# Swapping residues in a nanobody against a bacterial DUF736 domain-containing protein

Target, a DUF736 domain-containing protein: MQRIGSFSRTEDGIFEGKVATLTVQIDVKFIPNPDVEDADSKLPDLLAFSNGAEIGAGWAKQEGGKPVFYTIRLDDPSWAAPLNAALFQNKFRSTRFDLVWSRVPARYADDA

Starting nanobody, numbered sequentially rather than by an antibody scheme: DVQLQASGGGSVQAGGSLRLSCVASQNNIKFKAEGWYRQVPGSQRERVALIYSKDILYAGSVEGRFTISRDNAKNSIYLQMNNLKPEDSAVYYCRAVAKRGYWGQGTQVTVSS

Folding the sequences together gives this model.
């Protein structure tokens, strides 16, 4: 796994940071989806934006009703494939969140 | 309980403009999110524009043509819709979100070719 971004979380719950790979260098915001009204919603929990344009979404993985991490999918028409990642709170800096890249889509996958 | 009153819809030819307004009944509630949504019968309601805290976000289909704004003194949000297309025809709903979400009653926008 490779860290491809570092984010801070605002008081309003917005994750702000940059995504940096060999071919992608963009400012990204993950905004809590205001359309999610209950824990059983199938809508994404986060909306991903760059420069005001939607580029993807995130889904909370929860324990006891609290997010443990988010699975993230970003996509753009100019990309050969979607970018799959996970957003984790940094263990040592609780105000920072690391975006970690995975080649295998993590949305519904169980790692063996 | 919050009541949202949407207005400003109507009929316009393609290329025209309309301005939608949405007034909230209470001014003592700070909303974390406010936005405009639209729906064509038989389809899912689509988010068109969103104010979340200080950030403004648009659906790709309306970016550059629509502008959402807020007037705190009037407890209102607006949607300025320019260069309208027949595909923009829908019922437009405003929404405001605090602990829960509130919907306006909708206002019809009809764009003829």
């Amino acid at each position: 796994m490779q860290r491809i971004g570092s984010f801070s979380r605002t008081e309003d719950g917005i994750f702000e940071g940059k995504v940096a790979t060999l071919t992608v260098q963009i400012d990204v915001k993950f905004i809590p989806n205001p359309d999610v009204e209950d824990a059983d919603s199938k809508l994404p929990d986060l909306l991903a934006f760059s420069n005001g344009a939607e580029i993807g979404a995130g889904w909370a993985k929860q324990e006891g009703g609290k997010p443990v991490f988010y699975t993230i999918r970003l996509d753009d028409p100019s990309w050969a494939a979607p970018l799959n990642a996970a957003l984790f709170q940094n263990k040592f800096r609780s105000t920072r969140f690391d975006l970690v890249w995975s080649r295998v889509p993590a949305r519904y996958a169980d790692d063996a | 309980d919050v009541q949202l009153q949407a207005s400003g819809g109507g009929s316009v030819q393609a290329g025209g403009s309309l301005r939608l307004s949405c007034v909230a009944s209470q001014n003592n509630i700070k909303f974390k999110a406010e936005g405009w949504y639209r729906q064509v019968p038989g389809s899912q309601r689509e988010r068109v524009a969103l104010i979340y805290s200080k950030d403004i976000l648009y659906a790709g289909s309306v970016e550059g043509r629509f502008t959402i704004s807020r007037d705190n003194a009037k407890n209102s949000i607006y949607l300025q819709m320019n260069n309208l297309k027949p595909e923009d025809s829908a019922v437009y709903y405003c929404r405001a979100v605090a602990k829960r979400g509130y919907w306006g009653q909708g206002t019809q926008v009809t764009v003829s070719s």

Every structure and binding outcome here comes from prediction, not from measurement.

## Round 1: D55V

In the binder's CDR2, D55 forms a salt bridge with target K29 but lies near the like charge of target E16. What happens with valine there?

Result: Predicted binding is essentially unchanged, and the starting nanobody remains the parent sequence. V55 rests against target K29, I31 and F49. Nonpolar contact and relief from repulsion may roughly offset the lost salt bridge.

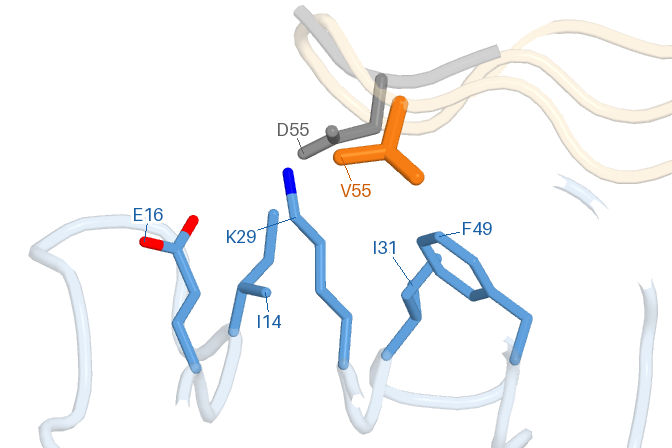
D55V beside target I14, E16, K29, I31 and F49, with the old side chain gray, the new one orange and target residues blue. Throughout, dashed lines are the polar contacts of just the one model drawn; a bond that most other predictions lack is treated as absent in the text.

## Round 2: A33V

The binder's A33, in CDR1, sits against target P34. How does a bulkier valine fare?

Result: It ranks worse in silico and is dropped. V33 touches target I31 and P34, but the pose shifts. Binder K30 and K32 gain contacts with target D12, while binder Y52 and S53 lose their hydrogen bonds to it. The added bulk probably forces the nanobody to sit differently.

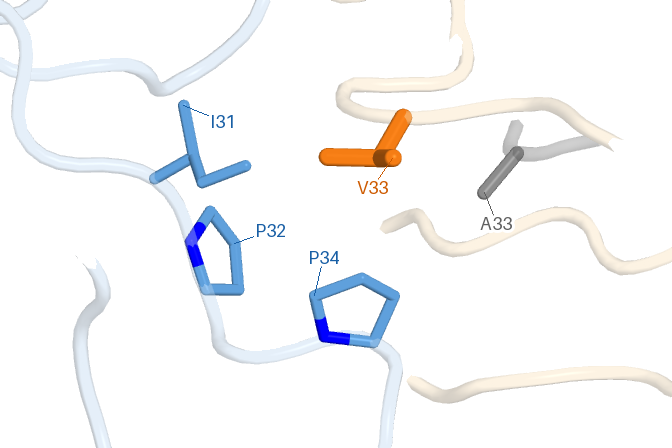
A33V with target I31, P32 and P34.

## Round 3: L50E

L50, in the binder's CDR2, also leans on target P34. What does glutamate do here?

Result: Predicted binding is greatly reduced, so leucine stays. No reliable pose emerges from which to read contacts. Plausibly, a charge is costly to bury against a nonpolar proline ring, particularly on an acidic stretch of the target.

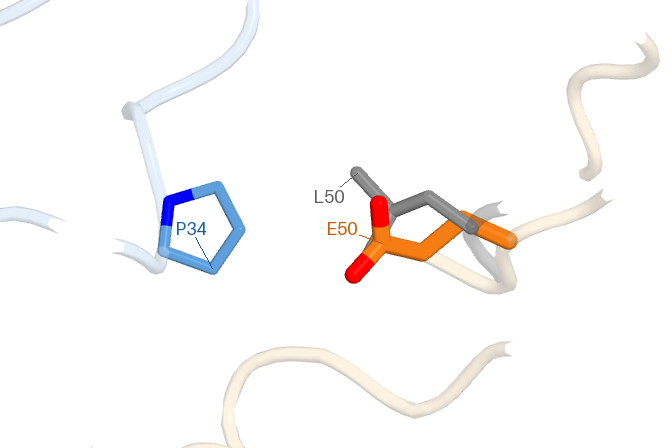
L50E with target P34.

## Round 4: L50Y

What if tyrosine takes over the contact between binder L50 and target P34?

Result: The variant is a poorer predicted binder and is set aside. Y50 still meets P34, so the contacts alone do not explain the decline. A broad, rigid ring may fit this space less well than an aliphatic chain.

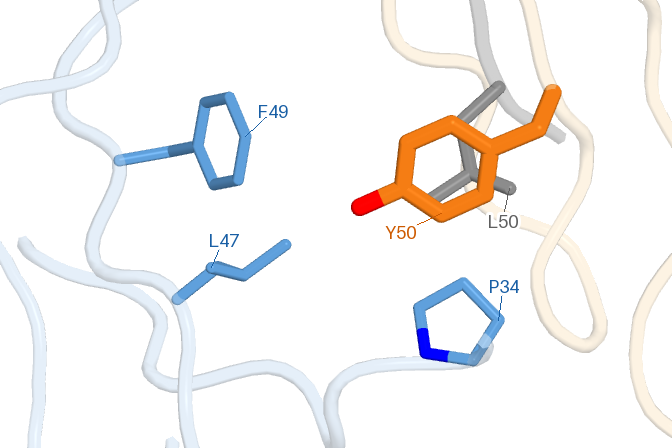
L50Y with target P34, L47 and F49.

## Round 5: S53G and G101A

Binder S53, in CDR2, touches and hydrogen-bonds to target D12, while G101, in CDR3, has no consistent partner. What follows from trimming the first and enlarging the second?

Result: The pair ranks about level in silico, and the parent sequence stands. G53 only grazes target D12, as A101 does target E37. The serine's hydrogen bond seems dispensable, although the two swaps could be cancelling out.

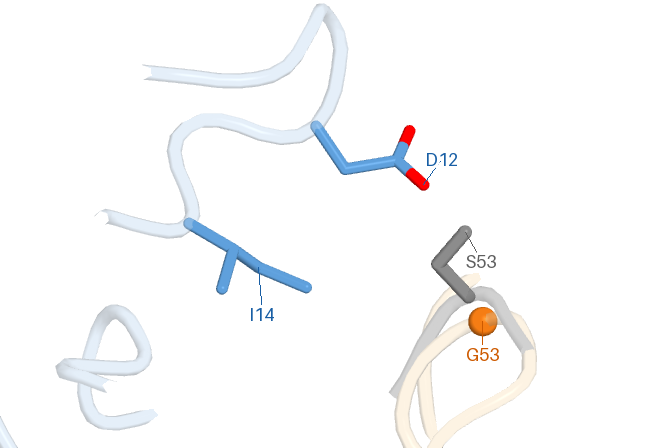
S53G with target D12 and I14.

## Round 6: S53L and D55L

Binder S53 hydrogen-bonds to target D12, and binder D55 pairs with target K29 near target E16. How do two leucines compare?

Result: Predicted binding is improved, and both swaps enter the parent sequence. L53 lies against target D12 and L55 against target I14 and K29, though binder Y52 loses its hydrogen bond to the D12 backbone. Added nonpolar contact and removal of the repulsion from E16 may outweigh the polar losses, but this round cannot divide the credit.

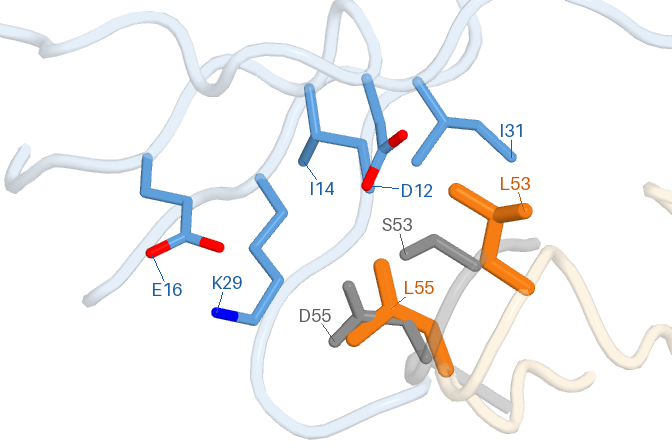
S53L and D55L with target D12, I14, E16, K29 and I31.

## Round 7: L53G and Y58V

Binder L53 touches target D12. Further along CDR2, the backbone of Y58 hydrogen-bonds to the backbones of target G52 and E54. What comes of shrinking both side chains?

Result: The variant underperforms in silico, and neither swap is kept. G53 and V58 make only glancing contact with target D12 and G52, respectively, although binder Y52 regains its hydrogen bond to D12. The lost backbone pairing is a likely cause, but either swap could contribute.

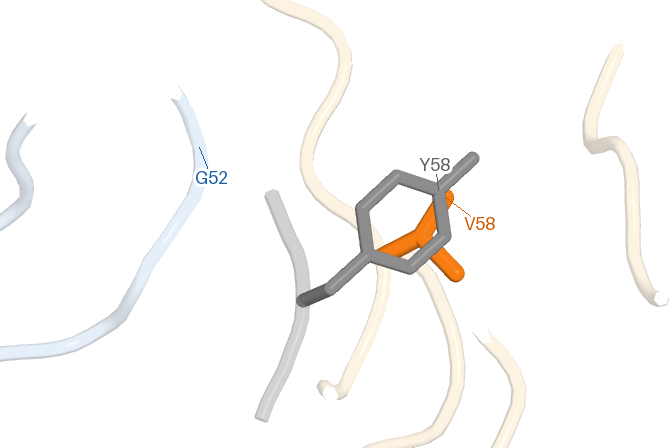
Y58V with target G52.

## Round 8: Y58V

With binder L53 left in place, what does valine do at Y58, the backbone partner of target G52 and E54?

Result: Predicted binding is reduced, so tyrosine stays. V58 keeps the backbone bond to G52 but not the one to E54. Side chains influence how the main chain lies, and valine may hold it less suitably. This swap alone could account for the decline in round 7.

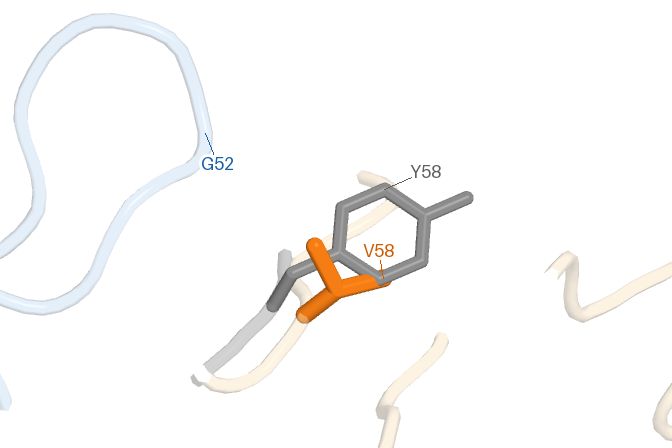
Y58V as a single swap, with target G52.

## Round 9: L50M

Binder L50 rests on target P34. How does methionine serve in its place?

Result: This is a better predicted binder, and M50 joins the parent sequence. Its partner is still P34, so any difference in fit is subtle. A flexible, unbranched, nonpolar chain may settle around the proline better than leucine, without glutamate's charge or tyrosine's bulk.

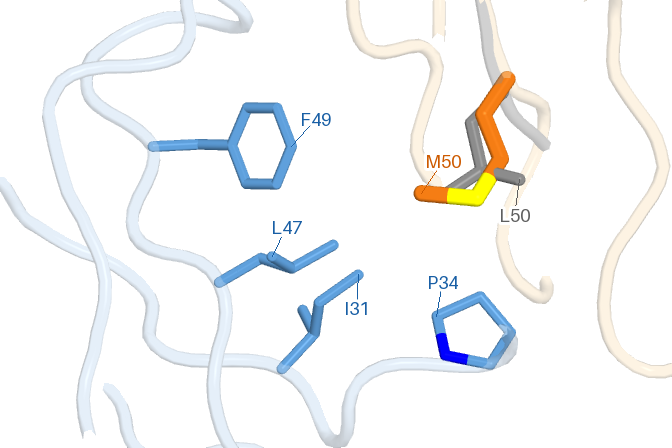
L50M with target I31, P34, L47 and F49.

## Round 10: Y58R and R95T

Binder Y58 pairs with the backbone of target G52 and E54, while R95, in CDR3, forms salt bridges with target D35 and E37. What if arginine is added at 58 and removed at 95?

Result: The variant ranks far worse in silico and is discarded. It cannot be placed on the target with confidence. Losing the salt bridges is a plausible cause, but its effect cannot be separated from that of Y58R.

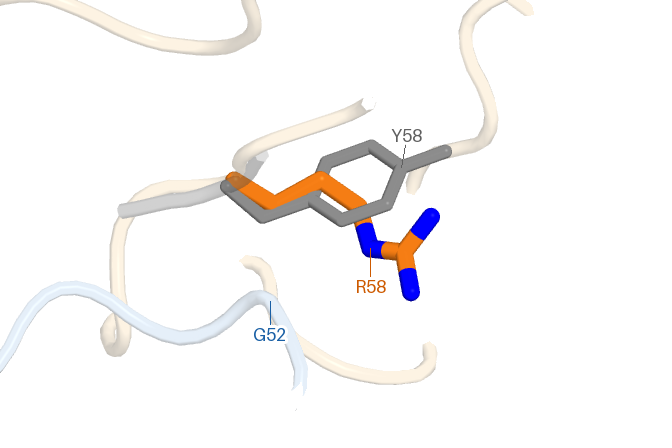
Y58R with target G52, the variant laid onto the parent sequence's pose.

## Round 11: L57I

L57, in the binder's CDR2, presses against target F49. Does exchanging it for its isomer matter?

Result: Predicted binding is sharply reduced, and leucine is retained. I57 still touches F49, but binder R47 loses contact with target L47, and binder Y58 loses its backbone bond to target E54. Branching closer to the main chain may disturb how this segment lies on the target.

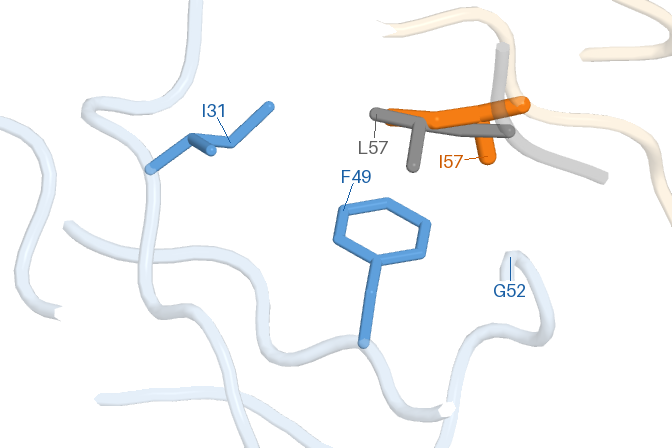
L57I with target I31, F49 and G52.

## Round 12: L55D

Binder L55 lies along target K29. What happens when the original aspartate returns?

Result: The reversion underperforms in silico, so L55 stays. D55 restores the salt bridge to K29, along with the closeness to negatively charged target E16. This isolates a benefit of leucine, probably from touching the lysine without that repulsion. Since valine only matched aspartate in round 1, size or shape may matter too.

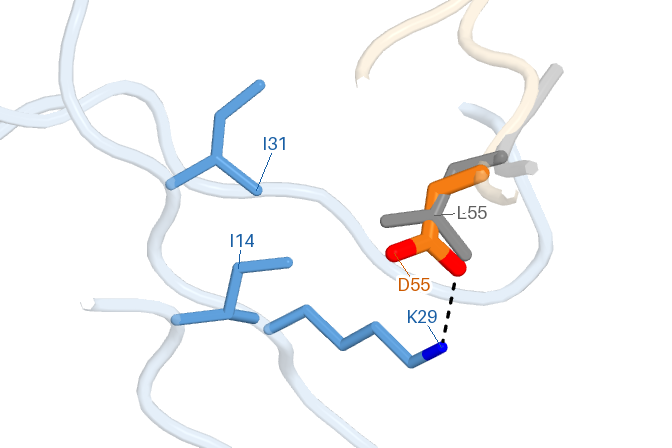
L55D with target I14, K29 and I31.

## Round 13: A33G and I56P

Binder A33 touches target P34, while I56, in CDR2, only brushes target G52. How do glycine and proline fare in these places?

Result: They make a far poorer predicted binder and are not kept. G33 has no stable contact, and P56 still brushes G52. Other contacts rearrange: binder L53 reaches target I14 and P32, binder Y52 leaves I14, and binder Y58 loses its bond to target E54. Either the missing methyl group or proline's constraint on the backbone could be responsible.

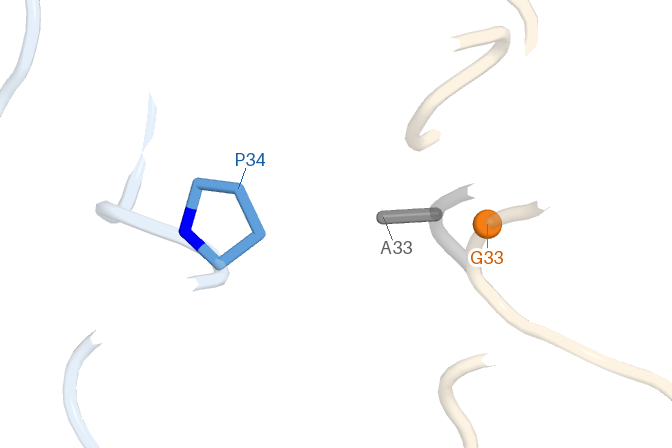
A33G with target P34.

## Round 14: I56M

Binder I56 has only marginal contact with target G52. What does methionine change?

Result: The variant outperforms the parent sequence in silico and replaces it. M56 is just as marginal a partner for G52, so target contacts do not explain the gain. Removing a branch beside the backbone might help CDR2 settle.

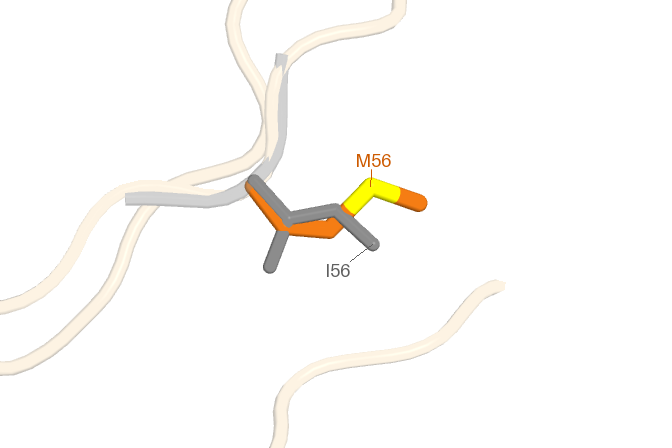
I56M, with no target residue close enough to draw.

## Round 15: L57I

Binder L57 still rests on target F49, now with M56 as its neighbor. How does isoleucine fare in this setting?

Result: It again ranks far worse in silico and is rejected. I57 keeps the F49 contact, and no other contact change accounts for the drop. The repeat suggests that leucine's shape matters beyond the particular contacts lost in round 11.

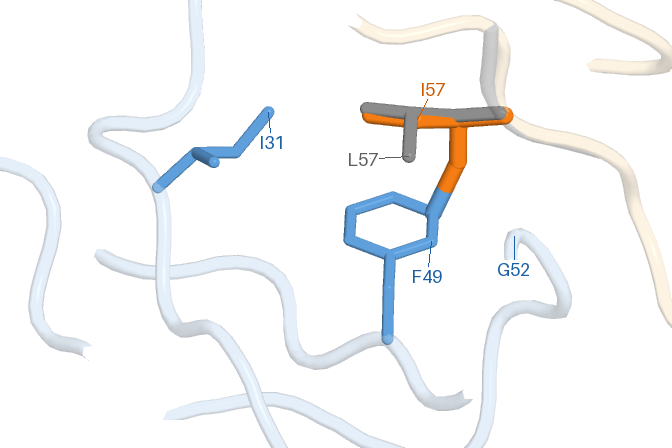
L57I with target I31, F49 and G52.

## Round 16: A33T and L57I

Binder A33 meets target P34, and binder L57 meets target F49. What happens when both become beta-branched?

Result: Predicted binding is greatly reduced, leaving the parent sequence as it is. No dependable pose is found. L57I is damaging enough alone to explain this, so threonine's part is unknown.

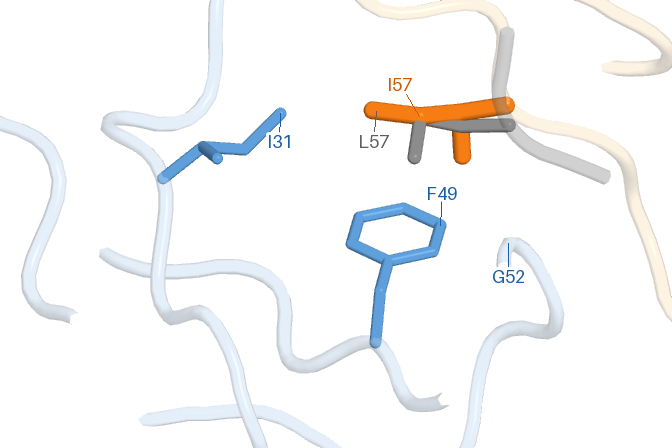
L57I, from the double swap, with target I31, F49 and G52.

## Round 17: M56N

Binder M56 scarcely reaches target G52. What is the effect of a shorter, polar asparagine?

Result: Predicted binding is about the same, and methionine is retained. N56 likewise only skims G52. This suggests that the gain in round 14 owes more to removing isoleucine than to any nonpolar contact made by methionine.

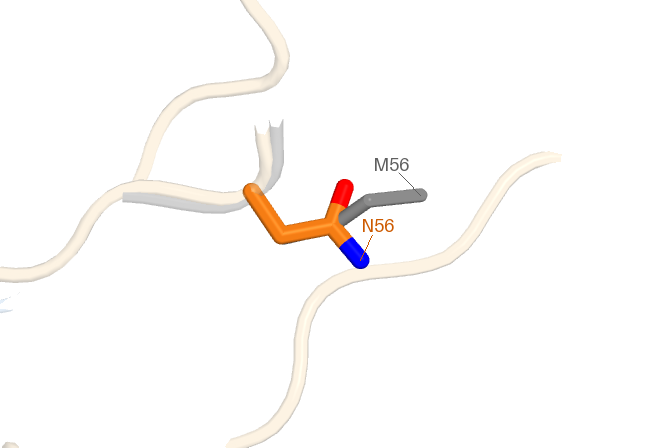
M56N, with no target residue close enough to draw.

## The design with L50M, S53L, D55L and I56M

The best design overall comes from round 14. It carries four CDR2 swaps and is a far better predicted binder than the starting nanobody, with a confidently modelled interface.

Final sequence: DVQLQASGGGSVQAGGSLRLSCVASQNNIKFKAEGWYRQVPGSQRERVAMIYLKLMLYAGSVEGRFTISRDNAKNSIYLQMNNLKPEDSAVYYCRAVAKRGYWGQGTQVTVSS

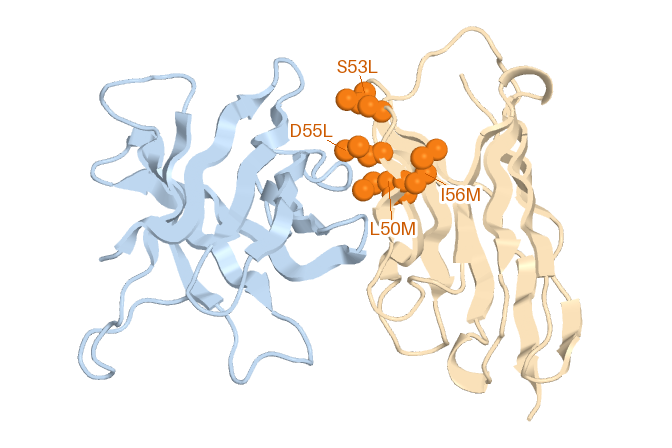
The whole final complex, with the target pale blue, the binder pale orange and the side chains that differ from the start as orange spheres.

## What this target wants from a binder

The predictions favor close nonpolar packing around target P34, supplied by binder A33, M50, Y52 and V97, with Y52 also covering target I14, I31 and P32. Position 33 does best with a small alanine, and position 50 with flexible methionine.

Along CDR2, they favor leucine at 55 against target K29, leucine at 57 against target F49, and tyrosine at 58, whose backbone pairs with target G52 and E54. Leucine at 53 is compatible with target D12, though its own benefit is never isolated. Position 56 accepts methionine or asparagine.

The target's acidic residues meet polar partners. Binder framework R47 forms salt bridges with target D35 and E54, binder R95 does so with target D35 and E37, and binder Y37 hydrogen-bonds to D35. None is swapped alone, so the case for keeping them rests mainly on modelled contacts.

The predictions argue against acidic residues at binder positions 50 and 55, tyrosine at 50, valine at 33 or 58, and especially isoleucine at 57, however conservative that swap looks.